Nanobody design against a Paenibacillus sigma factor

The target sequence comes from a Paenibacillus RNA polymerase sigma-70 factor, ECF subfamily: MKGTAVPSEKNEMRDASKSLSFGEKTEILKRYEAFSYQIAHYLLQEERAAQSAAEGALLELYRSEEFFRLTAIQKGEYVRKVSMKHALLVRRQADTSRMRA

The starting binder is a nanobody, numbered sequentially along its chain: QVQLVESGGGLVQAGGSLRLSCAASGSLFFLSNLGWYRQAPGKQRELVATITAGGSTNYADSVKGRFTISRDNAKNTVYLQMNSLKPEDTAVYYCRHDQPFLGKTNVYWGQGTQVTVSS

Predicted structure:
């Protein structure tokens, strides 16, 4: 099993620019904080719940290596989907707490 | 709301070591700047050490070389390793969590853990 080293080495050399640092990832996420909050607030109509949903969404996005490889347009759609998911999760948790109280 | 729980305090003889831990609830620990502060009786609360979300550290002059702050984002926990303890280190130690969100910073404090260094 033999491969040519030269083309593979050039592809591997651009890997340093492919791998995002913690700081680079968090700077990207900051751009989407307001958007995530706005989506969650539209669905929940309550500030504390919307913040909780947006925070959960941001953590999920941070953990997704796929997200960071997307184009800006694709990132926006990904954030929308994840933020909606977390808003619905927060709503379900609120319904469960109302039953216990 | 972020809840912070310190542990690891206690009584120790001068020259000894302690490791403080502060576990945080919530989703945004990985974005947060963290710190340890202390307050001795009759004194104002003072900075001991900080660590940024990116891992940069800063220390009060009185503890440099003896104390080390670190963080474990997987466990939502910040630590303070305290070596070569002196009676002057006796204080209540508080962890502080500065959580940035939407261009603002929310500040949270722990309840504090007592450190007493006997001679």
């Amino acid at each position: 099993m033999k491969g040519t080293a030269v083309p593979s080495e050039k592809n591997e050399m651009r890997d340093a620019s492919k791998s995002l640092s913690f700081g680079e990832k968090t700077e990207i996420l900051k751009r989407y904080e307001a958007f995530s909050y706005q989506i969650a607030h539209y669905l929940l109509q309550e500030e504390r719940a919307a913040q909780s949903a947006a925070e959960g969404a941001l953590l999920e996005l941070y953990r997704s290596e796929e997200f960071f490889r997307l184009t800006a347009i694709q990132k926006g759609e990904y954030v929308r989907k994840v933020s909606m998911k977390h808003a619905l999760l927060v709503r379900r948790q609120a319904d469960t707490s109302r039953m216990r109280a | 709301q972020v809840q912070l729980v310190e542990s690891g305090g206690g009584l120790v003889q001068a020259g000894g070591s302690l490791r403080l831990s502060c576990a945080a609830s919530g989703s945004l620990f990985f974005l947060s700047n963290l710190g340890w502060y202390r307050q001795a009786p009759g004194k104002q609360r003072e900075l001991v050490a900080t660590i940024t979300a990116g891992g940069s550290t800063n220390y009060a002059d009185s503890v440099k070389g003896r104390f080390t702050i670190s963080r474990d984002n997987a466990k939502n926990t910040v630590y303070l390793q305290m070596n070569s303890l002196k009676p002057e280190d006796t204080a209540v130690y508080y962890c502080r969590h500065d959580q940035p969100f939407l261009g603002k910073t929310n500040v949270y404090w722990g309840q504090g853990t007592q450190v007493t260094v006997s001679s």

All structures and binding outcomes here are computed predictions rather than measurements.

1. Imagine a binder mutant with S to N at position 27 and L to P at position 28. How does its predicted affinity compare with the start? Prediction: lower, so the start remains the working design. Both original CDR1 residues rest against target E55, with S27 also reaching target L59, but the mutant cannot be placed reliably. Proline may distort the loop, though neither replacement is tested alone.

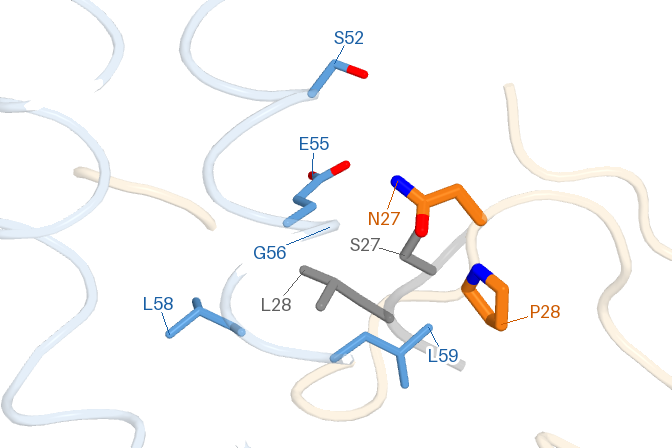
S to N at position 27 and L to P at position 28 near target E55 and L59, with old side chains gray, new ones orange and target residues blue. Each close-up shows one of several predicted models, with close polar atoms joined by dashes; only those that persist from model to model count as bonds in the text.

2. Might A to I at position 53, with F to Y at position 101, be expected to weaken binding? Prediction: yes. Binder A53 in CDR2 meets target F22, while F101 in CDR3 nestles among target E33, Q51, A54 and L58. The mutant's placement is uncertain. Isoleucine may crowd its site, or tyrosine's hydroxyl may be costly to bury.

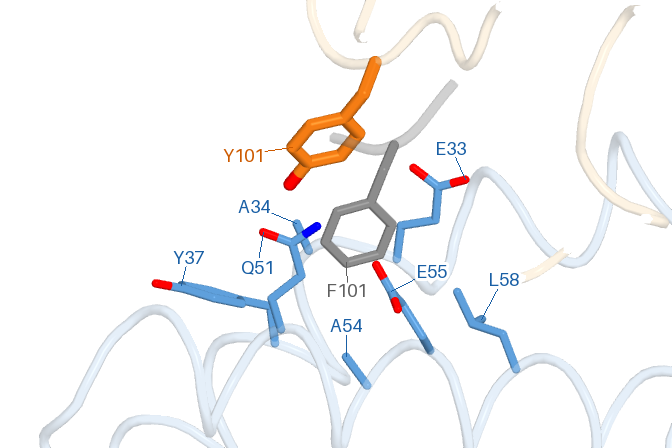
F to Y at position 101, overlaid on the earlier pose, near target E33, Q51, A54 and L58.

3. Is G to W at position 54 predicted to bind better or worse? Prediction: worse. Binder G54 only grazes target F22, and with tryptophan no dependable complex emerges. This part of CDR2 may need glycine's small size or backbone freedom.

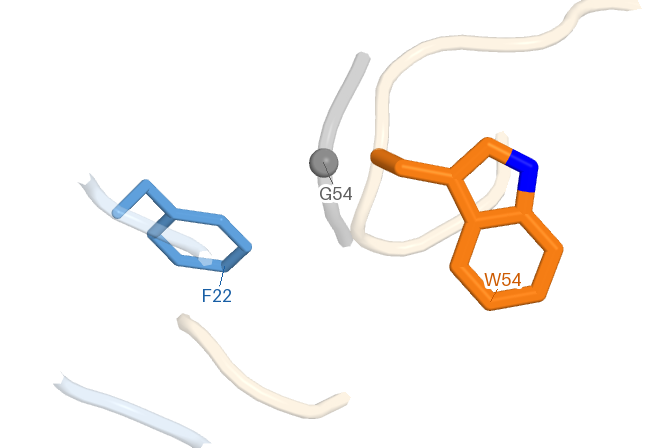
G to W at position 54 beside target F22.

4. Are S to W at position 27, L to T at position 28 and G to D at position 54 bad news for modelled binding? Prediction: yes. They alter residues facing target E55, L59 and F22, leaving the binding arrangement unresolved. Losing the glycine could again contribute, as could shortening the leucine.

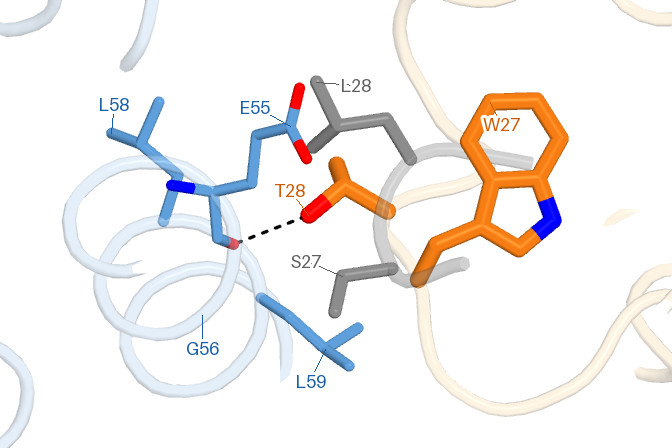
S to W at position 27 and L to T at position 28 near target E55 and L59.

5. Suppose the only replacement is N to T at position 106. How does predicted affinity compare? Prediction: roughly unchanged, and the working design stays. Binder N106 in CDR3 brushes target Q51, while threonine makes no lasting contact, suggesting that this touch matters little.

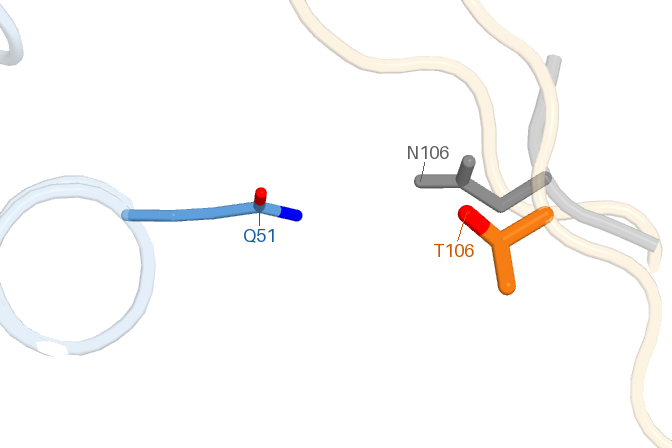
N to T at position 106 near target Q51.

6. Should P to T at position 100 be expected to bind more poorly? Prediction: no, it should bind better, and it becomes the working design. Either residue merely skims target E33. Elsewhere, binder F30 gains a backbone hydrogen bond with target T26, while binder Q99 loses its hydrogen bond to target E55. Removing proline's constraint on CDR3 may let the binder settle differently.

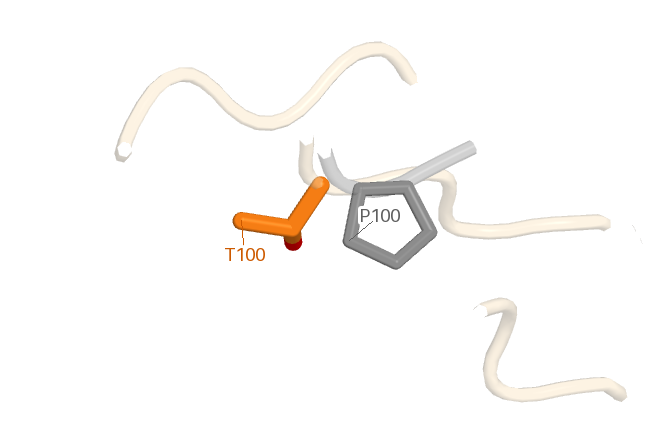
P to T at position 100, with no target residue close enough to draw.

7. Do F to Y at position 30 and A to G at position 53 make predicted binding better or worse? Prediction: worse. Binder F30 lies against target L29, L58, L59 and Y62, and binder A53 lightly touches target F22, G23 and T26. The mutant has no trustworthy placement. A hydroxyl may suit that hydrophobic patch poorly, or glycine may loosen CDR2.

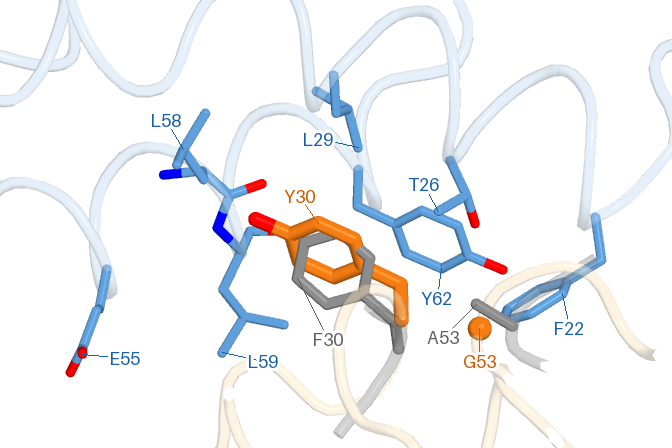
F to Y at position 30 and A to G at position 53 near target F22, T26, L29, L59 and Y62.

8. Is L to P at position 28, with G to D at position 55, bad news for computed binding? Prediction: it is. Binder L28 leans on target E55 and binder G55 grazes target F22, but the mutant's contacts cannot be established. Both replacements restrict backbone freedom, which may disturb their loops.

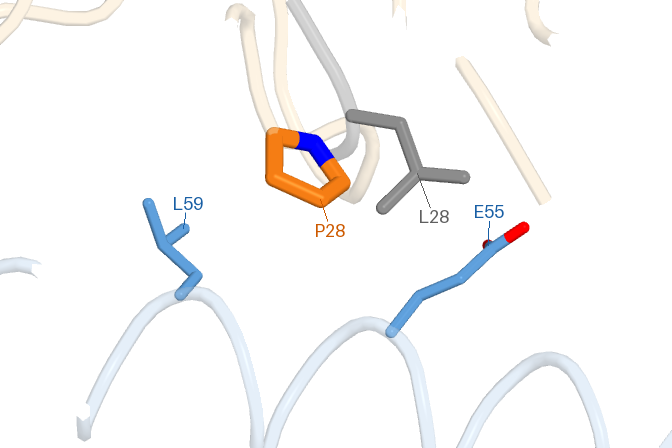
L to P at position 28 near target E55 and L59.

9. Picture a mutant with G to R at position 54 and G to S at position 55. Where does its predicted affinity fall? Prediction: far below the working design's. Both glycines skim target F22, the first also target G23, and without them no convincing complex forms. This fits a turn with little tolerance for side chains.

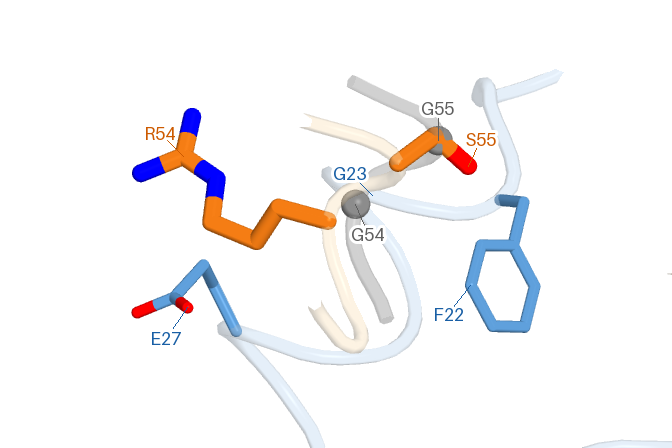
G to R at position 54 and G to S at position 55 near target F22, G23 and E27.

10. Is poorer binding expected from A to S at position 53 with T to I at position 57? Prediction: no, binding improves, and both join the working design. Where alanine makes only glancing contacts, binder S53 forms a backbone hydrogen bond with target T26 and a hydrogen bond to target K30. Binder F30 trades its bond with target T26 for packing. Position 57 has no stable contact before or after, so the small, polar serine is the likelier cause, though it is not isolated.

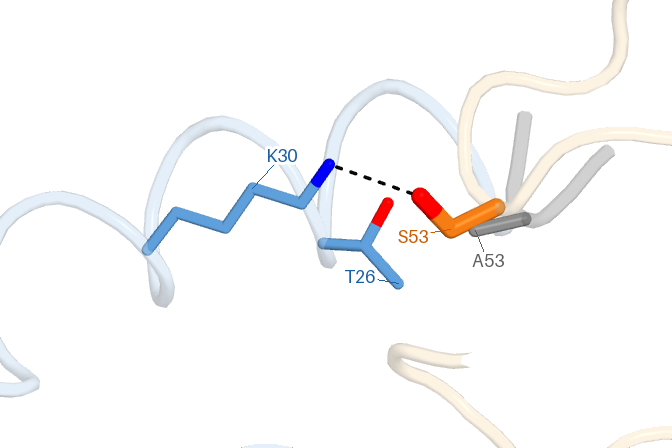
A to S at position 53 beside target T26 and K30.

11. Is modelled binding better or worse with S to R at position 27, L to V at position 31 and F to M at position 101? Prediction: far worse. Binder S27 lightly meets target E55 and L59, binder L31 presses against target T26 and K30, and binder F101 sits among target E33, Q51, A54 and L58. The mutant's orientation is uncertain. Valine's shorter reach and the missing aromatic ring are plausible causes.

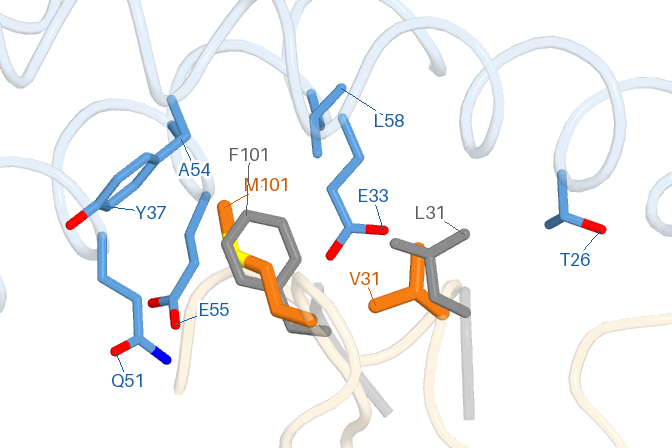
L to V at position 31 and F to M at position 101 near target T26, E33, Q51 and L58.

12. Do L to V at position 28 and I to L at position 51 spell trouble for predicted binding? Prediction: yes, it weakens. Binder position 28 loses target E55, and position 51 its faint touch on target F22. Binder F30, L31 and F101 lose packing with target T26, K30 and L58 respectively, although F101 gains target Y37. Even conservative replacements can apparently shift the wider interface.

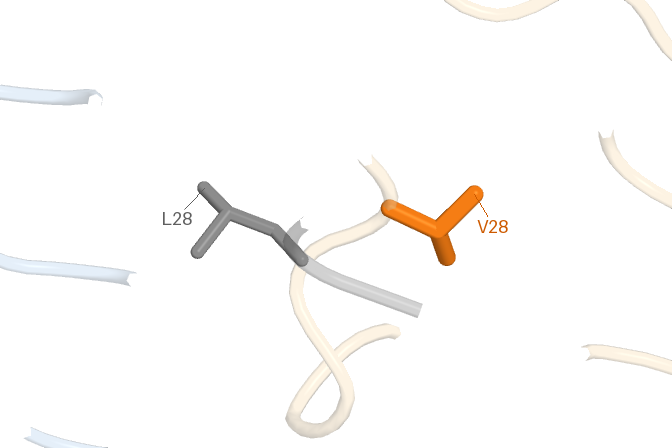
L to V at position 28, with the old binder overlaid on the new pose and no target residue close enough to draw.

13. Consider D to E at position 98 and Q to L at position 99. How does computed affinity compare? Prediction: higher, and both are carried forward. Neither CDR3 position holds a consistent target contact in the working design or the mutant. Binder F101 gains packing with target E55, while binder L102 loses target A34. These contacts do not clearly explain the improvement.

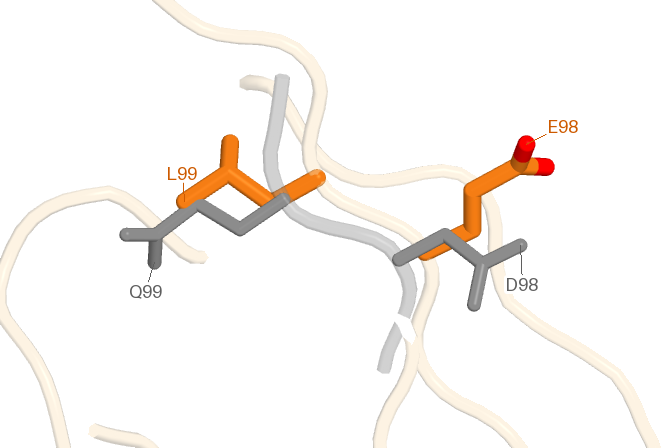
D to E at position 98 and Q to L at position 99, with no target residue close enough to draw.

14. Might L to Y at position 28 and S to H at position 53 be expected to impair binding? Prediction: yes, severely. They replace the leucine against target E55 and the serine bonded to target T26 and K30, and the mutant cannot be positioned with confidence. Either ring may be too bulky.

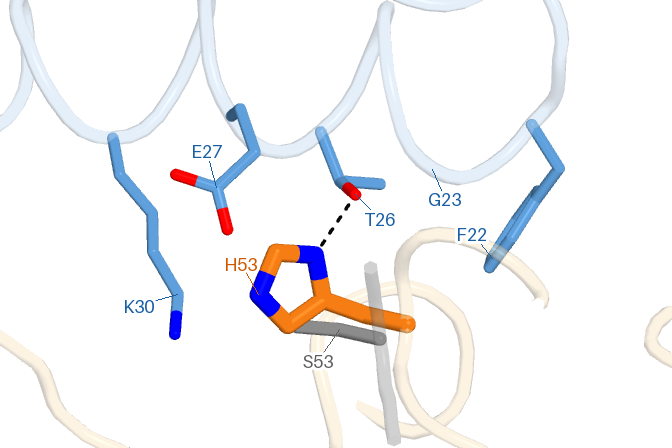
S to H at position 53 near target F22, T26 and K30.

15. Do S to K at position 27, I to T at position 51 and T to N at position 100 give better or worse predicted binding? Prediction: better, and all enter the working design. Binder K27 keeps serine's packing with target L59 and adds target E55, whose charge may suit lysine. Binder T51 no longer brushes target F22, and N100 still just grazes target E33. Binder N73 shifts from target Y62 to F22, while binder F30 loses target T26. No single replacement can take the credit.

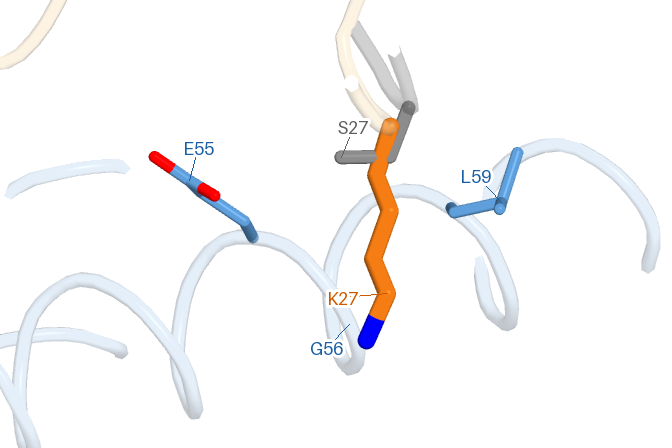
S to K at position 27 near target E55, G56 and L59.

16. Are L to V at position 28, F to D at position 30 and L to F at position 102 bad news for modelled binding? Prediction: yes, very bad. Binder L28 contacts target E55, binder F30 covers the hydrophobic patch, and binder L102 lies against target E33 and Y37, with a backbone hydrogen bond to E33. The mutant yields no reliable arrangement. Burying aspartate's charge is a likely penalty, though the other replacements may contribute.

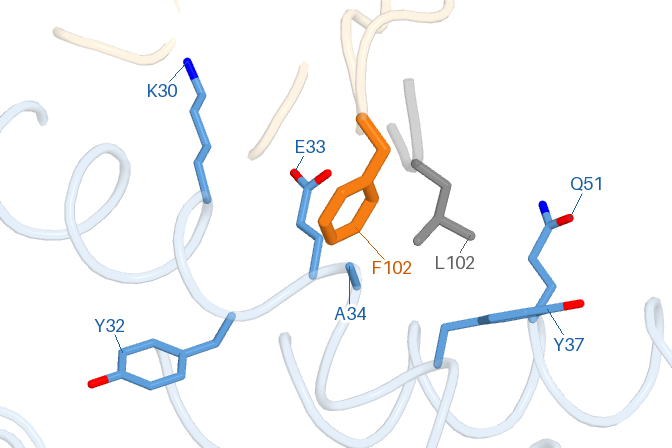
L to F at position 102, overlaid on the earlier pose, near target E33, A34 and Y37.

The best design is mutant 15, predicted to bind far better than the start, with a confidently modelled interface: QVQLVESGGGLVQAGGSLRLSCAASGKLFFLSNLGWYRQAPGKQRELVATTTSGGSINYADSVKGRFTISRDNAKNTVYLQMNSLKPEDTAVYYCRHELNFLGKTNVYWGQGTQVTVSS

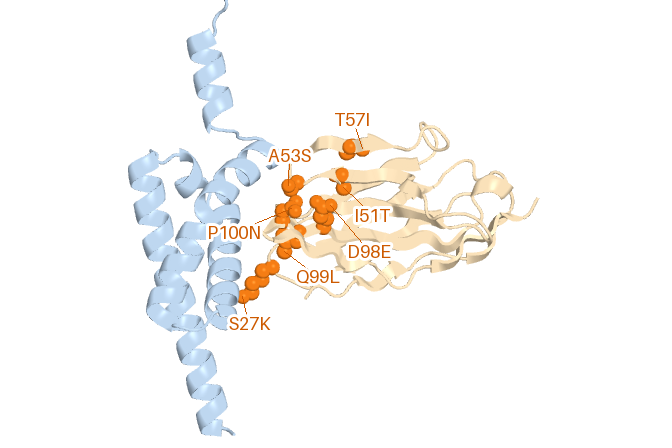
The final complex, with the target pale blue, the binder pale orange and side chains that differ from the start as orange spheres.

The predictions favor hydrophobic binder side chains against this target's helices: F30 on target L29, L58, L59 and Y62, and F101 among target E33, Q51, E55 and L58. Binder leucines support them, with L28 on target E55, L31 on target T26 and K30, and L102 on target E33 and Y37.

Around that core, the favored binder has a small hydrogen-bonding residue at position 53 for target T26 and K30, lysine at position 27 beside target E55 and L59, and framework R71 and N73 against target F22. Threonine is preferred to proline at binder position 100, and asparagine also appears compatible.

The predictions argue against replacing the binder's glycines at positions 54 and 55, changing L28, adding bulk at position 53, making position 30 more polar, or exchanging F101. Of these warnings, only tryptophan at position 54 is tested alone, and the rest are inferred from combined replacements.